Mutating a nanobody against a family 32 glycosyltransferase

The target was a glycosyltransferase family 32 protein from Gammaproteobacteria, or possibly one domain of it. Its binding site consisted mostly of polar and acidic loops, with contributions from helices and strands.

Target sequence: MDRIPKIIHYCWFGNNEKPKSVLKYIQGWKEKLPDYRFIEWNESNFDIECCDYVSQAYKAKKFAFVADYARLKALYEHGGIYLDTDVEVVKSFNELIEKNCADLILGFEEKNWVCTSTIIAKKENPFIKYFLNLYLNKQFISNNGKNDTTTNVNIMTNLLMDFGLTQENKAQKIKFKNSTISVLEQQYFSPMDYINRIDNRTINTLTVHHYDISWGNKREFIIRFFKLFIVRVFGRKLAKKFWDIIRGNSEQNN

Starting nanobody (VHH, 122 residues): QVQLQESGGGLVQAGGSLRLSCAASGTIGKNRRNGWYRQAPGKERELVASITKKGITFYADSVKGRFTISRDNAKNTVYLQMNSLKPEDTAVYYCAVILYNRDTGRFKAAYWGQGTQVTVSS

In silico complex, binder last:
């Protein structure tokens, strides 16, 4: 397989109704990507009991971590493009894929982490296989009963640094076995400045990760409103400093 | 071979309930998933709900919160409880056995019942 197939993969586990915002994003994808096939991964077509990590995360109702594994499995078996369900598609991937000859195309997000909300891969990519193999003996629930909440973003970034990635917002190419990995600047897949709530999209932007919250989380809704007020009154630099202090003082999240 | 027979369809007013049953006969595989599909006139057959051997369920968005799939392994029977029925639920409902195809890497319905009509009047 020598090309990236026109398949969009996304995950929705847990049997909850999709919020209107999620349905709006998916509809937007179909409008911008009419030549693509769409596959939702859910309990009907994904083996929840494929490994201990996945089954434990599912039983704990931590569906984002089920999706962390399922996206890699889908990309390995089929190739194509994975999107989180809070990602907006601005324009088609066709031109990027034609011009970028890499076997795996990624991009930076905030603070020069490598985003996993948009991932473009050929079928049977060896780096994705390497990443999947980390789950063979991985446990979601440790011996002391605590969940392993290490994210895809954390694991992806650390693995790429082991193979030569620097955490600098510039286009980089990495070789892994006989394949190439392209990591693009933040503007391509995840241009949102989350702290300041500023959409820094450019003419090169293909996707925007929006970091949506639900209505049922009043605490996060109030925090989001307060951040917007701080940016409006104090400007971007001071708001970032204030937010960094608040995040640094937070000891636990449930 | 697996043979499937649906029952419990019929006519019901909007807001009402029906319970569909699917009795299976013949040889039963170890990794069987069971599903309910429906086909409205002029539309493609769609998956409504499925259940694994260990009880993991899936529901289509259009029926979440209203329909419940269950199975009775002793009777080799799968049920679909349909509550708060709407005229849009009018269709022929099919019971299916869903198998994993190792060659394609996909789950796909392999055995079908003959279907039972559900009609929801406004």

The site included target loop residues N15 to E17 and N42 to E49, strand residues I39 and W41, and helix residues S55, Y58, K59, E77 and H78. Numbering is sequential along each chain and follows no antibody scheme. All structures, and every judgment of a mutation's effect on binding, came from computation rather than measurement.

1. R to I at position 33, in CDR1, was predicted to weaken binding relative to the starting design. The arginine had hydrogen-bonded to the backbone of target E43, S44 and F46, which an isoleucine side chain cannot do. That loss was a plausible cause, although the mutant could not be placed reliably on the target. Arginine stayed.

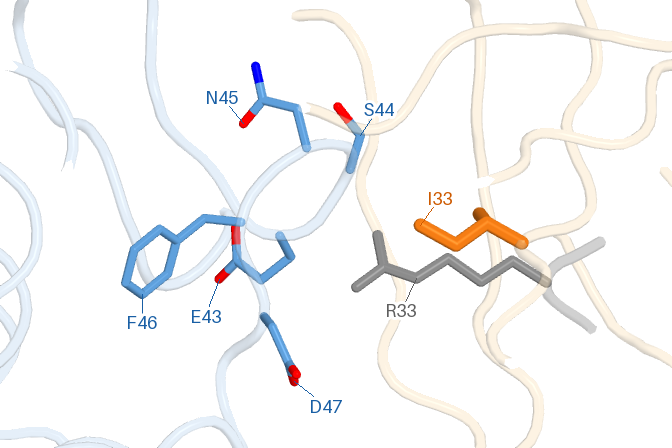
R to I at position 33 beside target E43 to D47, with the old side chain gray, the new one orange and target residues blue. Each close-up shows one of several predicted models, with close polar atoms joined by dashes; the description keeps to bonds found in a majority of the models.

2. With R to M at position 106, in CDR3, predicted binding went up. The arginine had sat near another positive charge, target R37, whereas methionine lay against target W41 and N45. Trading repulsion for a flexible, nonpolar contact probably helped. Binder F107 also gained a backbone hydrogen bond with target N45, while binder I56 lost contact with target E49. This became the best design so far.

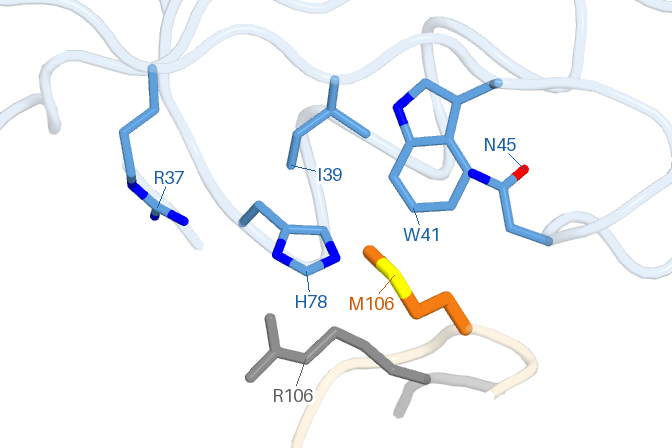
R to M at position 106, with target R37, I39, W41, N45 and H78.

3. When K to N at position 54 was introduced in CDR2, the modelled complex was about as tight as before. Lysine's salt bridge with target E49 gave way to a hydrogen bond and close contact with the same residue, suggesting that a neutral polar group could stand in for the charge. The mutation was not kept.

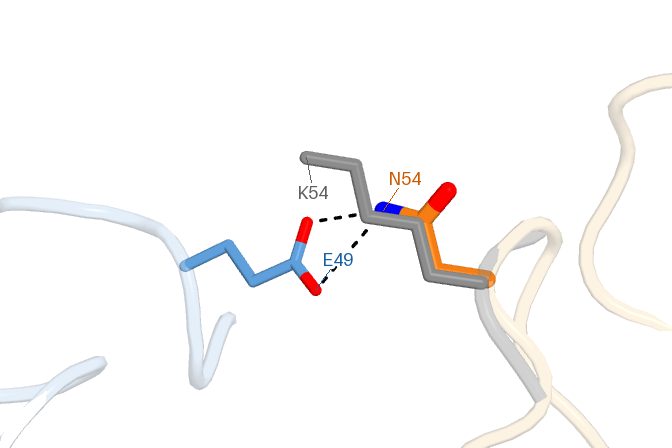
K to N at position 54, with target E49.

4. The mutant with R to Y at position 33 was predicted to have far lower affinity. In the best design so far, the arginine donated a hydrogen bond to the backbone of target E43. With tyrosine, no dependable bound arrangement emerged, so there were no new contacts to explain the size of the drop. Arginine was retained.

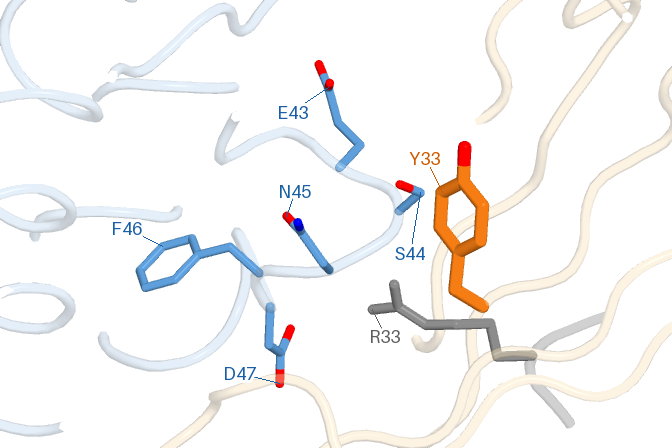
R to Y at position 33, with target E43 to D47.

5. Swapping in K to Y at position 54, I to N at position 56 and T to Y at position 104 gave a much weaker predicted binder, which was discarded. In CDR2, K54 had paired with target E49, and I56 had rested against target E43, I48 and Y58. In CDR3, the backbone of T104 had hydrogen-bonded to target H78. The mutant's placement was uncertain. Polar asparagine may have suited the hydrophobic contacts poorly, but no single mutation could be blamed.

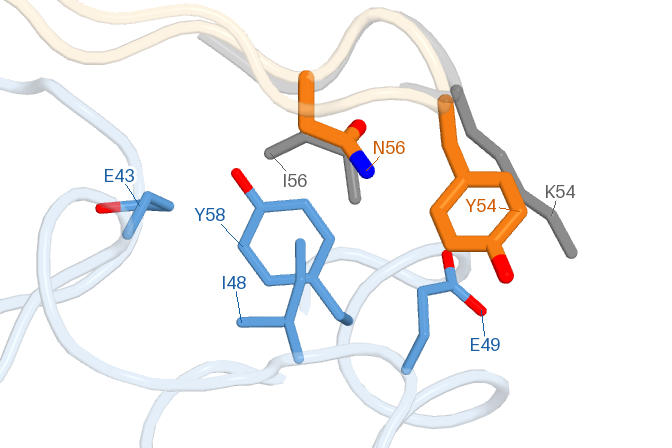
I to N at position 56 and K to Y at position 54, with target E43, I48, E49 and Y58.

6. The binder was changed by T to E at position 57, in CDR2, and F to L at position 107, in CDR3, and predicted binding improved. Threonine's backbone had hydrogen-bonded to target N15, which glutamate only grazed. Leucine preserved phenylalanine's backbone bond with target N45 and its packing against N45, F46 and D47.

Elsewhere, binder T52 gained a hydrogen bond and packing with target E49, and binder F58 reached target N15. Salt bridges from binder K54 and D61 to target E49 and K18, respectively, disappeared, as did the contact of binder I56 with target E43. The benefit may have come from this wider adjustment, and neither mutation could be credited alone. Both were carried forward.

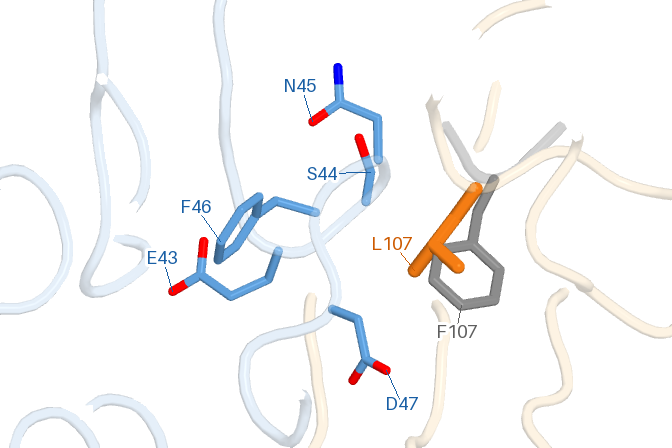
F to L at position 107, with target E43 to D47.

7. K to M at position 54 with Y to R at position 59, both in CDR2, greatly weakened predicted binding. Methionine lay against target E49, as lysine had, and added a backbone hydrogen bond to it. Arginine kept tyrosine's backbone bond to target N15, while binder M106 lost contact with target N45. These modest shifts did not explain so large a drop. Neither mutation was kept.

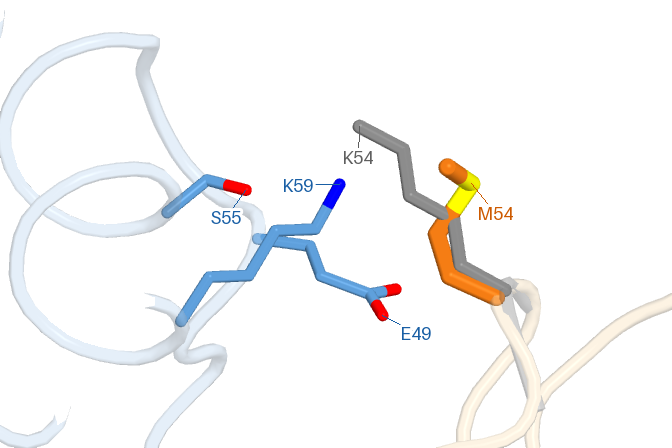
K to M at position 54, with target E49, S55 and K59.

8. When K to N at position 54 was made again, now alongside binder E57 and L107, computed binding stayed about level. Lysine by this stage only rested against target E49, and asparagine kept that contact while adding a hydrogen bond. The positive charge again appeared dispensable, but lysine remained.

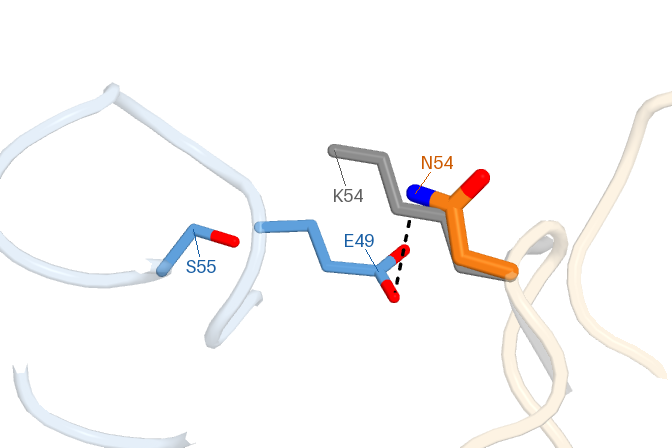
K to N at position 54, with target E49 and S55.

9. When K to Y at position 54 and I to F at position 56 were introduced, the modelled complex was weaker. Tyrosine kept the packing against target E49, added a backbone hydrogen bond to it and reached target S55. Phenylalanine retained isoleucine's contacts with target I48 and Y58 and extended to target K59. The added contacts left the decline unexplained, and the pair was dropped.

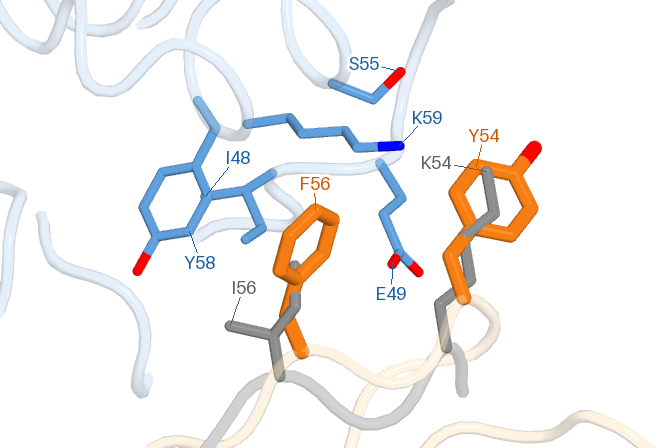
I to F at position 56 and K to Y at position 54, with target I48, E49, S55, Y58 and K59.

10. The mutant with T to S at position 52, T to A at position 104 and L to F at position 107 was predicted to roughly preserve affinity. In CDR2, serine lost threonine's hydrogen bond and packing with target E49. Alanine kept the backbone bond to target H78, and phenylalanine matched leucine's contacts. Other contacts shifted both ways: binder D61 regained its salt bridge with target K18, for example, while binder L47 left target S44. Gains and losses may have cancelled, and nothing was carried forward.

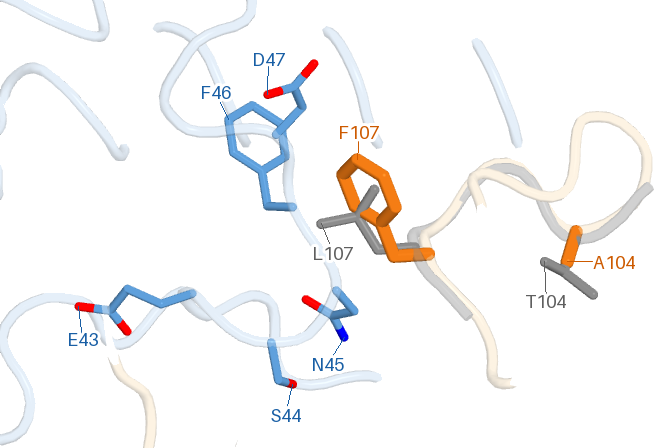
L to F at position 107 and T to A at position 104, with target E43 to D47.

11. Swapping in E to R at position 57, F to L at position 58 and Y to N at position 59 produced a weaker predicted binder. Arginine made no lasting contact where glutamate had brushed target N15, and asparagine kept the backbone bond to that residue. Phenylalanine had spanned target N15, N42, E43 and S44, but leucine reached only E43. Binder I56 also traded target I48 for K59. Losing the broad ring plausibly hurt, though that mutation was not tested alone. All three were set aside.

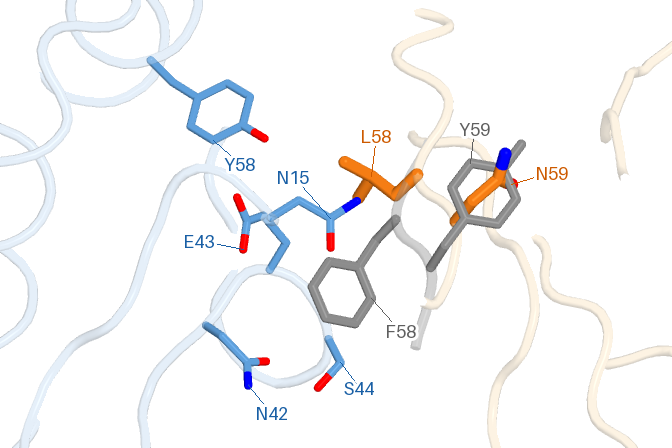
F to L at position 58 and Y to N at position 59, with target N15, N42, E43, S44 and Y58.

12. The binder was changed by K to R at position 53, in CDR2, with little net effect on predicted binding. Lysine had scarcely reached target E49, whereas arginine formed a salt bridge with target D47 and hydrogen bonds with E49. The cost of stripping water from charged groups may have offset these gains. Lysine stayed.

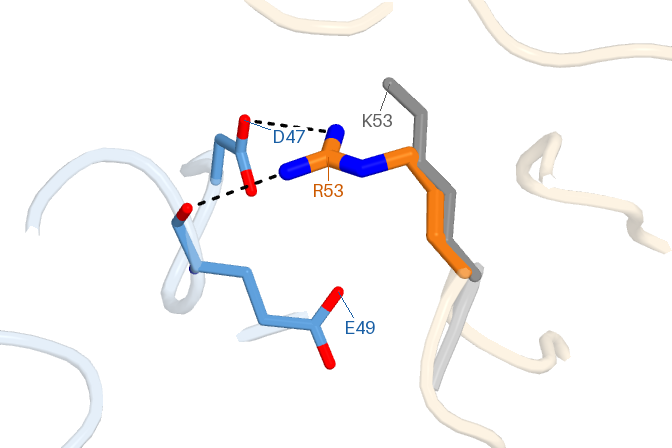
K to R at position 53, with target D47 and E49.

13. Together, I to R at position 56, F to Y at position 58 and T to Y at position 104 sharply weakened predicted binding and were rejected. Isoleucine had contacted target I48 and Y58, phenylalanine target N15 and N42 to S44, and threonine target H78. No trustworthy arrangement was found for the mutant. Like mutant 5, it combined a polar side chain at binder position 56 with tyrosine at 104, making both suspects.

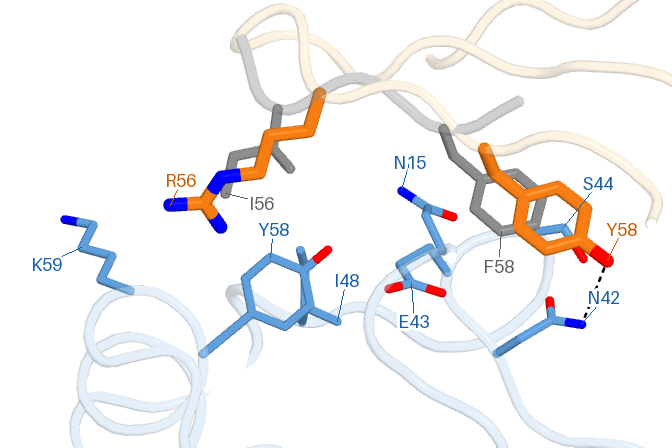
F to Y at position 58 and I to R at position 56, with target N15, N42 to S44, I48, Y58 and K59.

14. With F to Y at position 58 alone, predicted binding held about steady. Tyrosine kept the ring's contacts with target N15, E43 and S44, losing only N42. This tolerance suggested that the drop in mutant 13 involved its other mutations. Phenylalanine was retained.

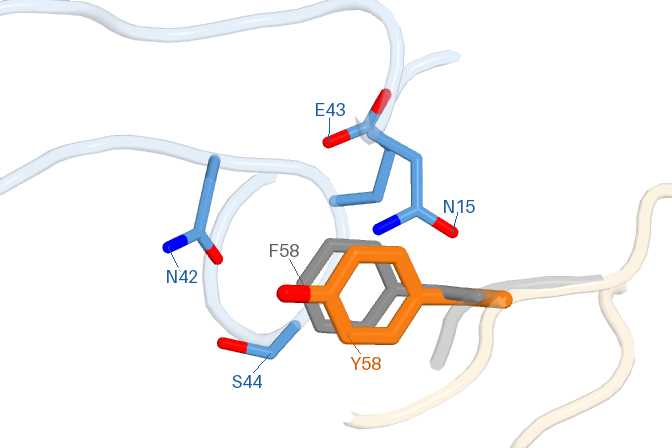
F to Y at position 58, with target N15, N42, E43 and S44.

15. When R to Y at position 33, I to F at position 56 and T to A at position 104 were introduced, the modelled complex was tighter. Arginine had bonded to the backbone of target E43; tyrosine instead lay against target D47 and hydrogen-bonded to it and to the backbone of target I48. Phenylalanine added target K59 to the contacts with I48 and Y58, and alanine preserved the backbone bond to target H78. Binder K54 and G105 gained hydrogen bonds to target S55 and H78, respectively. All three mutations were kept, with none individually credited. Since the same tyrosine had fared badly in mutant 4, its effect probably depended on the surrounding sequence.

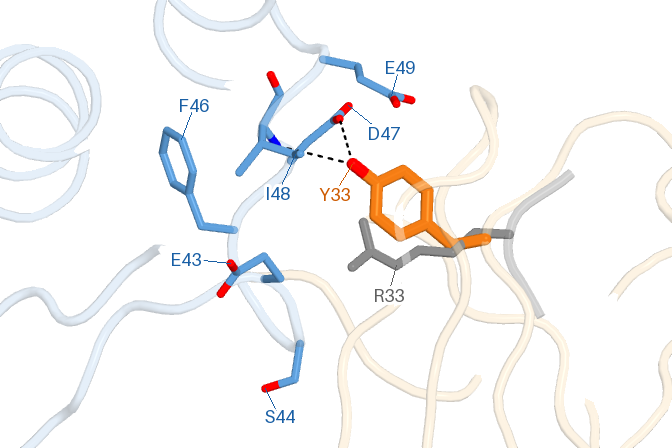
R to Y at position 33, with target E43, S44, F46, D47, I48 and E49.

Mutant 15 was the best design overall, with a confidently modelled interface and far better predicted binding than the start. Its new residues were Y33, F56, E57, A104, M106 and L107.

Final sequence: QVQLQESGGGLVQAGGSLRLSCAASGTIGKNRYNGWYRQAPGKERELVASITKKGFEFYADSVKGRFTISRDNAKNTVYLQMNSLKPEDTAVYYCAVILYNRDAGMLKAAYWGQGTQVTVSS

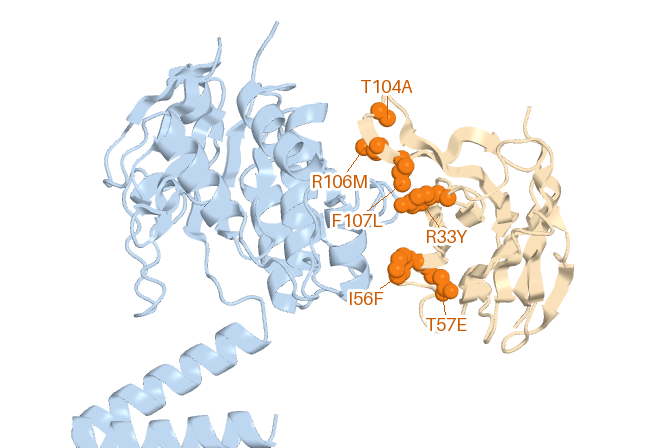
The final complex, with the target pale blue, the binder pale orange and side chains that differ from the start as orange spheres.

The predictions favored a binder that gripped the target's N42 to E49 loop and its surroundings with nonpolar side chains and hydrogen bonds. In CDR2, that meant a hydrophobic residue at 56 against target I48 and Y58, an aromatic ring at 58, and lysine or asparagine at 54 beside target E49. In CDR3, it meant methionine at 106 against target I39, W41 and N45, leucine or phenylalanine at 107, and a small residue at 104 with its backbone bonded to target H78. Binder position 33 called for a hydrogen-bond donor: arginine, or tyrosine in the company of the other final mutations.

The predictions disfavored a positive charge at binder position 106, near target R37, and isoleucine at 33. Polar residues at 56, methionine or tyrosine at 54, leucine at 58, replacements for tyrosine at 59, and tyrosine at 104 also warranted caution, although each was tested only in combination.